The target was the DNA-directed RNA polymerase sigma-70 factor from Bacillota.

Target sequence: MNIKEEFCENIRLYEKSMYHLAYSIVRNDADASEIISESIYRAYKNYGSLKNKKAFKTWILRIVHNTAVEMIRKNAKFITMDEIKEDIGGSIKHDITTKITVREAVESLKQPYRTVTVLFYYENLSLSQIAHITNTNIIAVKKQLSRARKKLLEILKEDFMYEKI

Starting minibinder sequence: SLREGVNAVARKLGFPPPGTDFDFLVILIILEIELDEEADPGDPELQAETDDVNYMLKVVFRMVVAQQ

Here is the predicted structure of the unmutated complex.
Amino acid sequence: MNIKEEFCENIRLYEKSMYHLAYSIVRNDADASEIISESIYRAYKNYGSLKNKKAFKTWILRIVHNTAVEMIRKNAKFITMDEIKEDIGGSIKHDITTKITVREAVESLKQPYRTVTVLFYYENLSLSQIAHITNTNIIAVKKQLSRARKKLLEILKEDFMYEKI
Amino acid sequence: SLREGVNAVARKLGFPPPGTDFDFLVILIILEIELDEEADPGDPELQAETDDVNYMLKVVFRMVVAQQ
């Protein structure tokens, strides 16, 4: 298998993971798709420098994370104070007449809790892998997850049918 | 079986058997929060239990999300 075919096969294997991470950051399909396309370009350009091919998942997700953060910073330069106050990225309204889904609860989390929750629970990544992807450390990731679990419980317990006996 | 494990966890925490995977997910989150607060690196049995619950929580979390 030549290097181009190997790279494409790995992208196909992790494309869904790339989308989950990008969407956790920007929360819209158009921006997520742009991040994925740019990330694939950057990854291919640097694929020759990837020494441990078994680390492809964490390597590609780090590129996605950095590309997404770059896009947010770039877009923030053109946003007025009123548009910033309308930031839907940290708040998603749930229809009071239906039960909240776990997906909706996760999407309603503010950063960094939304992204670390997606990486840990959706993508089944370790604390050290998440720290590497997000340019943080294991202690920070552990604290973020601990706080994310408590925030998720507060959201989800409203629909929880049982009380502790 | 997974269902039997679910029921055992609920019983340990004082809940009736969960009727839905959503309810089981919430019970597992509660248990993980309590275990995280009790964390003791010098207690290998507690650490093994915490690891087991965390694994189950990851599995159930993905299962519930896939159903929705």

All structures and binding effects described here were computed and would need experimental confirmation.

According to the model, L25W likely diminished binding severely. The binder's Leu25, in helix 2, had rested against target Val102, whereas the mutant could not be placed reliably on the target. The indole was probably too large for this site.

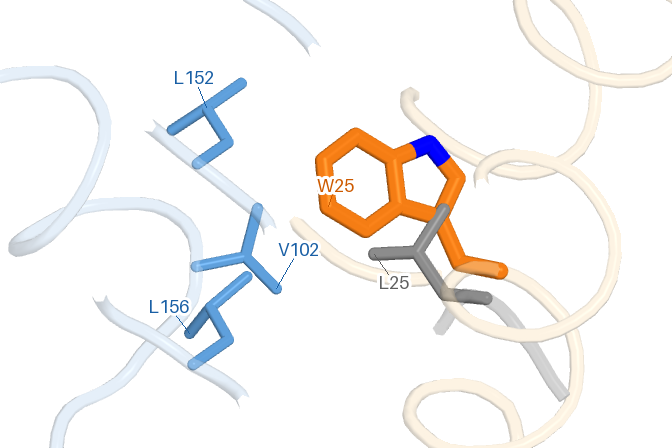
L25W near target Val102, Leu152 and Leu156, with the old side chain gray, the new one orange and target residues blue. Only one of the repeated predictions is pictured each time, with dashes for its possible hydrogen bonds; the discussion ignores those that don't recur across predictions.

With F61I installed, the design was predicted to be an inferior binder. Phe61, in binder helix 3, had touched target Val102, Val106, Tyr121, Tyr122 and Leu152. Isoleucine no longer reached Val106 or Leu152, suggesting that a short, branched side chain underfilled this hydrophobic pocket.

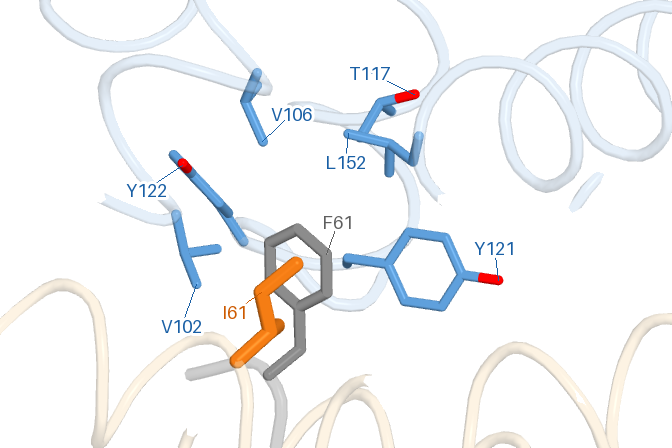
F61I among target Val102, Val106, Tyr121, Tyr122 and Leu152.

When F22D was made, the binder was expected to bind about equally well. In helix 2, aspartate gave up the ring's packing against target Val102, Leu156 and Asp159. New contacts may have compensated: binder Asp23 formed a salt bridge with target Lys99, and binder Val26 met Leu156. The starting design remained the template.

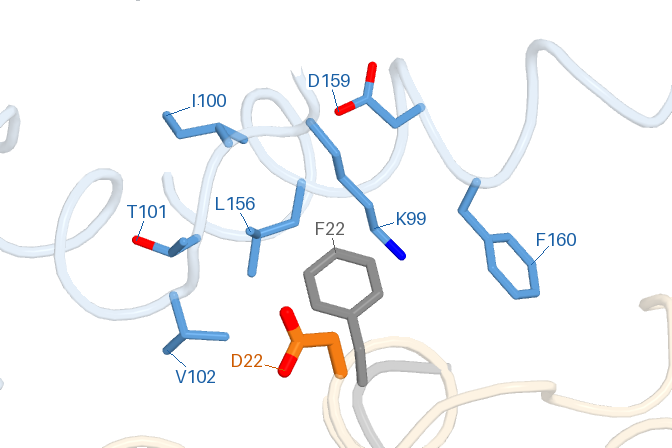
F22D near target Lys99, Val102, Leu156 and Asp159.

In this model, E32W appeared to leave the design far worse at binding. Glu32, in binder helix 2, had lain against target Arg149. Tryptophan removed a complementary charge and added bulk, either of which might explain why no dependable complex emerged.

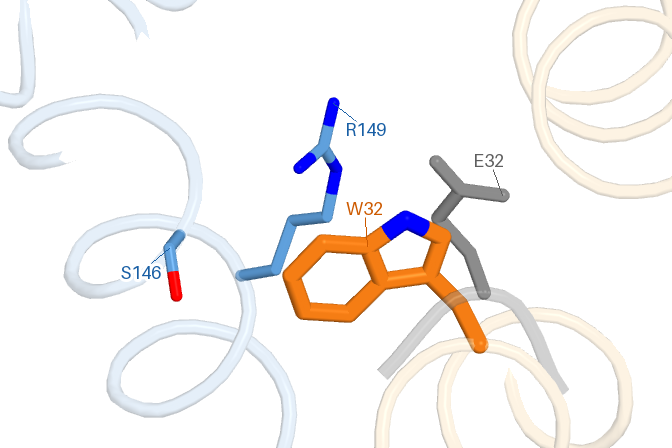
E32W beside target Ser146 and Arg149.

The calculations indicated that F61L likely weakened binding greatly, and they yielded no well-defined binding mode. Like isoleucine, leucine preserved hydrophobicity, so the pocket lined by target Tyr121 and Tyr122 seemed to require the reach and flat face of an aromatic ring as well.

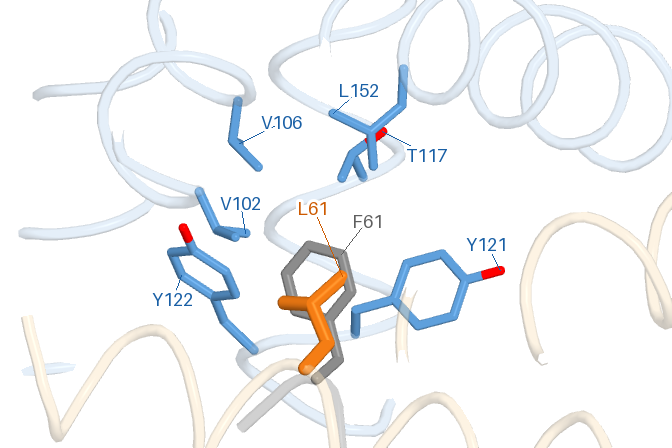
F61L among target Val102, Val106, Tyr121, Tyr122 and Leu152.

Carrying Q68E, the design was predicted to be a superior binder. Its C-terminal Gln68 had packed against target Thr101 and Val102 and hydrogen-bonded to the Val102 backbone. Glutamate kept these contacts and also bonded to the backbone of target Arg103, plausibly because both carboxylate oxygens can accept bonds from backbone NH groups. This mutant became the template.

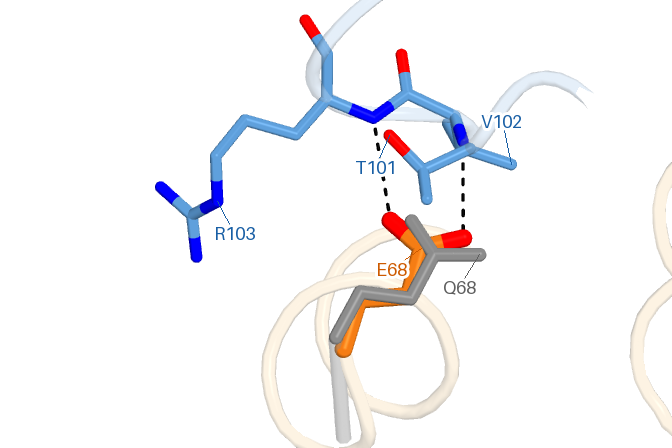
Q68E beside target Thr101, Val102 and Arg103.

With I29V added, the binder was expected to bind about as well as the new template. The shortened helix 2 side chain withdrew from target Arg149 until it only grazed it. Binder Val26 and Glu32 gained contacts with target Leu156 and Tyr121, respectively, perhaps offsetting the loss. Isoleucine was retained.

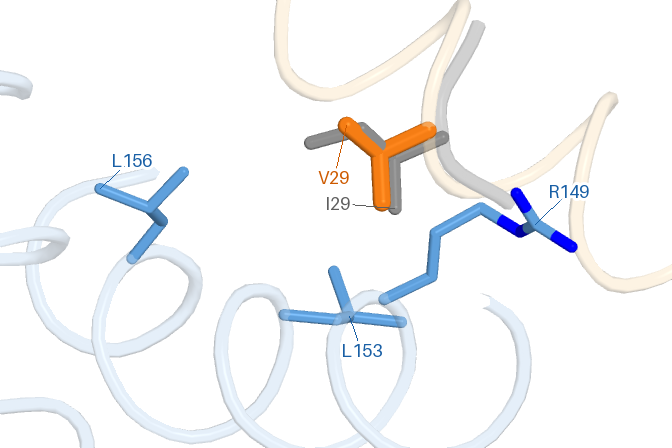
I29V near target Arg149, Leu153 and Leu156.

As modelled, L25Y left the binder much worse at binding. Where leucine had met target Val102, tyrosine gave no trustworthy bound structure. Together with the tryptophan mutant, this suggested a site with little room for large aromatic rings.

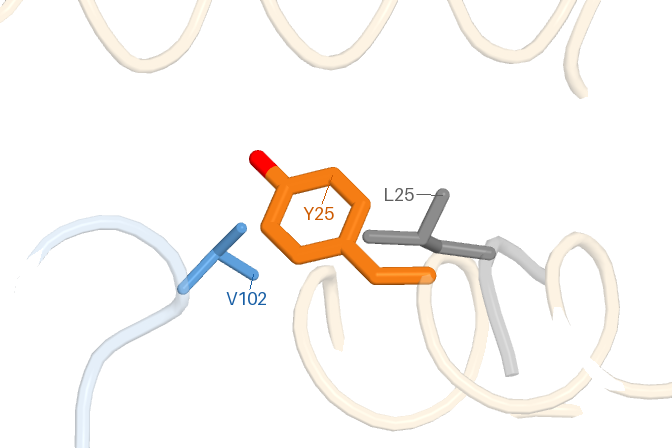
L25Y beside target Val102.

By the model's account, E37N likely had little effect on binding. Glu37, in binder helix 2, had formed a salt bridge with target Lys150, which asparagine scarcely reached. Ion pairs often gain little over interacting with water, and this one seemed dispensable. The template was unchanged.

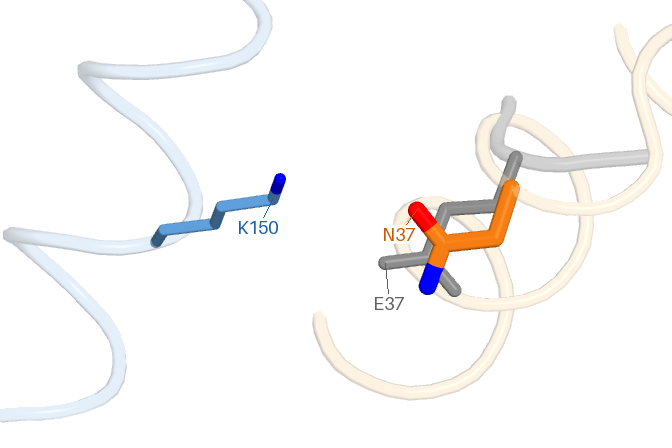
E37N beside target Lys150.

With L57Y in place, the design was predicted to be a far inferior binder. In helix 3, tyrosine packed against target Tyr121 just as leucine had. Binder Glu32 gained bonds to target Tyr121 and Arg149, while binder Asp36 lost its hydrogen bond to target Ser146. These changes hardly explained so large a penalty, although crowding by the ring was a possibility.

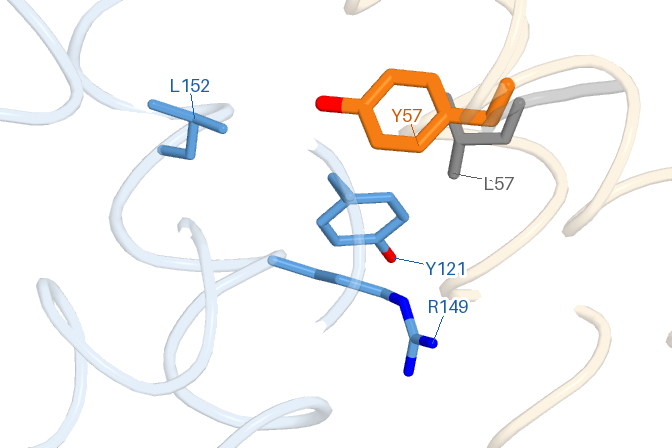
L57Y near target Tyr121, Arg149 and Leu152.

Once N54K was made, the binder was expected to bind far worse. Asn54, in binder helix 3, had sat against target Phe120, but the mutant's position on the target was uncertain. A long, positively charged side chain may have been hard to accommodate there, particularly with target Arg149 nearby.

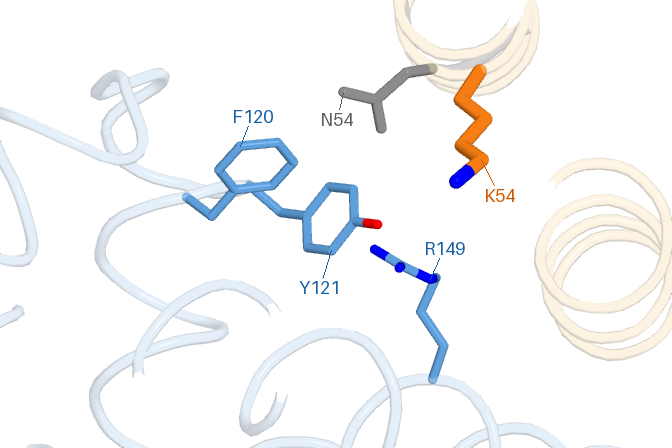
N54K laid onto the template's pose, with target Phe120, Tyr121 and Arg149.

In the calculations, V64Y appeared to make the design worse at binding. Both side chains touched target Val102 from helix 3, but in the mutant the binder's Gly14–Pro16 loop lost contacts with target Tyr162, Lys164 and Ile165. The larger ring may have shifted the binder enough to loosen that loop.

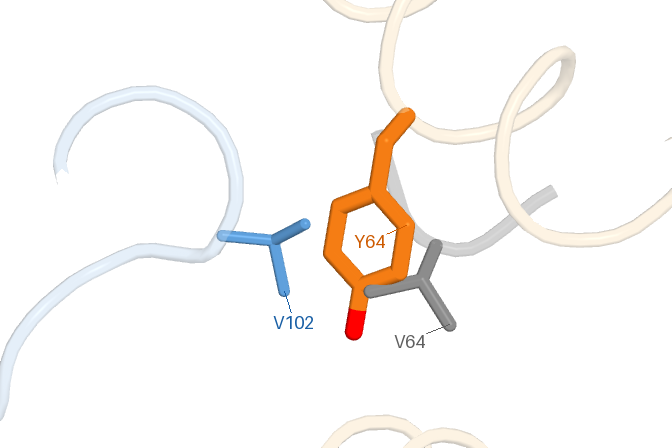
V64Y beside target Val102.

The model suggested that R62K had essentially no effect on binding. In binder helix 3, lysine leaned on target Tyr122 as arginine had, consistent with their shared charge and long aliphatic stems. The mutation was not carried forward.

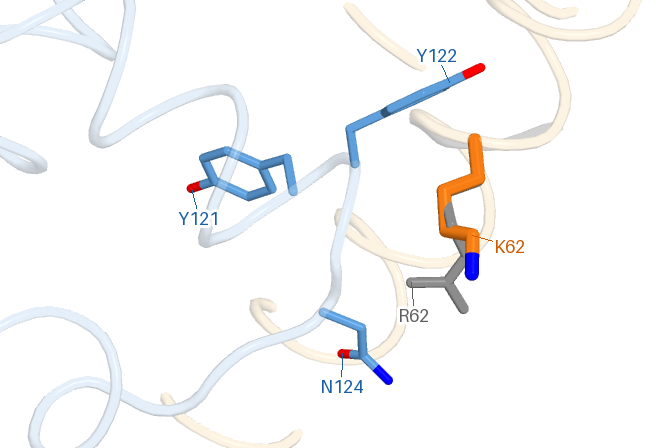
R62K near target Tyr121, Tyr122 and Asn124.

Bearing E68D, the design was predicted to be a poorer binder than the template. Aspartate still touched target Thr101 but lost the packing on Val102 and the backbone hydrogen bonds to Val102 and Arg103. Since the charge was unchanged, glutamate's extra methylene apparently supplied the necessary reach.

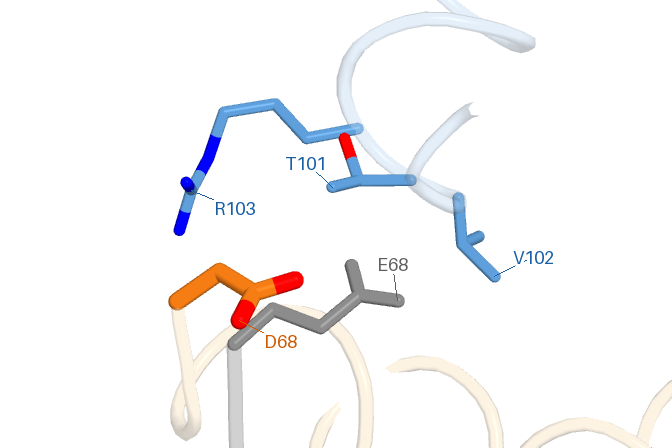
E68D beside target Thr101, Val102 and Arg103.

When L57A was made, the binder was expected to bind far better. Alanine surrendered most of leucine's contact with target Tyr121, while binder Glu32 packed against that tyrosine, hydrogen-bonded to it and formed a salt bridge with target Arg149. The same Glu32 contacts had appeared with L57Y, so they could not alone explain the gain. The order of alanine, then leucine, then tyrosine pointed to relief of crowding. This mutant became the template.

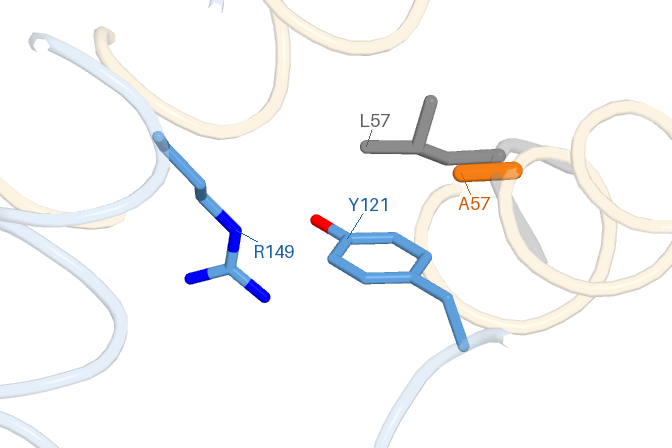
L57A near target Tyr121 and Arg149.

In this model, L31A appeared to leave the design better still at binding. Neither leucine nor alanine at this helix 2 position made a persistent contact with the target, so the interface offered no explanation, and any effect was presumably indirect. The mutation joined the template.

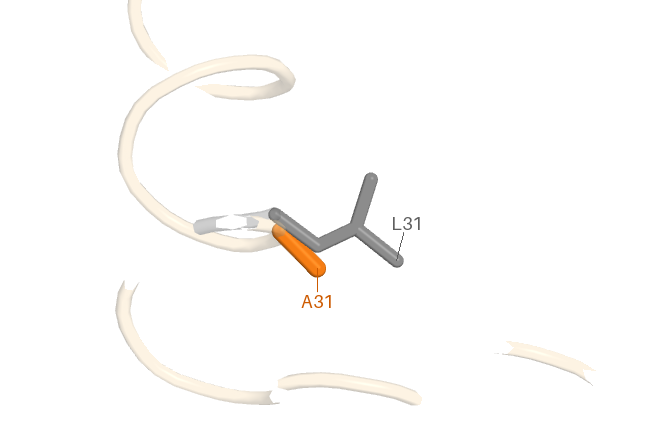
L31A, with no target residue close enough to be drawn.

Retested on this template, R62K again had no appreciable effect on computed binding. Either side chain rested against target Tyr122, and the binder kept its arginine.

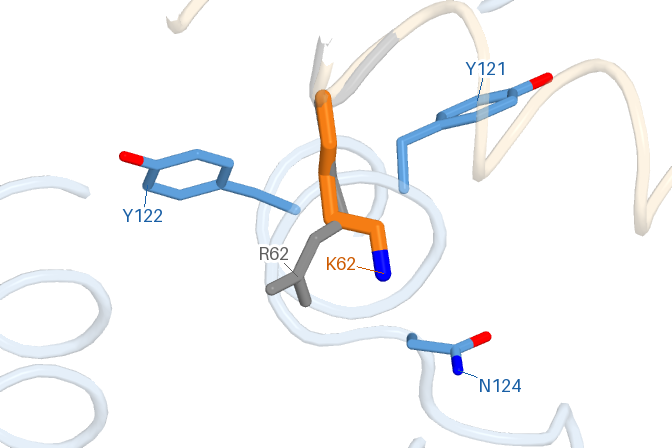
R62K near target Tyr121, Tyr122 and Asn124.

The best design overall was L31A/L57A/Q68E, which had a confidently modelled interface and was predicted to bind far better than the starting design.

Final sequence: SLREGVNAVARKLGFPPPGTDFDFLVILIIAEIELDEEADPGDPELQAETDDVNYMAKVVFRMVVAQE

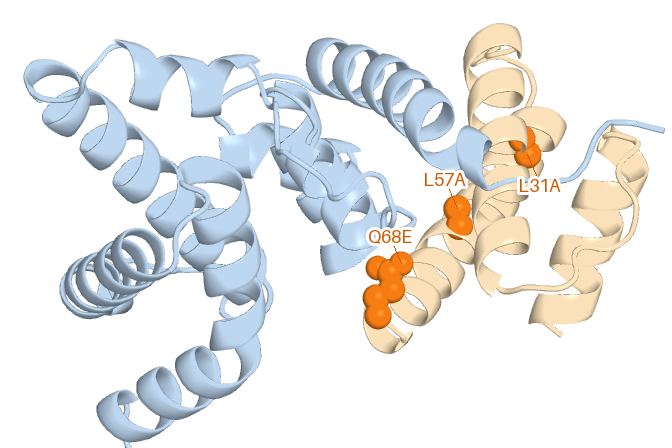
The whole final complex, with the target pale blue, the binder pale orange and the L31A/L57A/Q68E side chains as orange spheres.

For this target, the predictions favored a closely fitted hydrophobic core with well-placed acidic groups around it. Binder position 61 did best with phenylalanine against target Val102, Val106, Tyr121 and Tyr122, while the aliphatic Leu25 and Val64 suited the surface around Val102. The binder's Phe15 loop, Val26, Ile27, Ile30 and Ile33 extended the modelled interface, though they were never varied. Glutamate was preferred at binder position 68, where it reached the backbone of target Val102 and Arg103, and at 32, where it joined target Tyr121 and Arg149. Alanine was favored at 57 and, away from the interface, at 31.

Binder positions 22, 29, 37 and 62 tolerated the replacements tried. The predictions argued against large aromatic residues at 25, 32, 57 and 64, leucine or isoleucine at 61, lysine in place of Asn54, and a shorter acid at 68.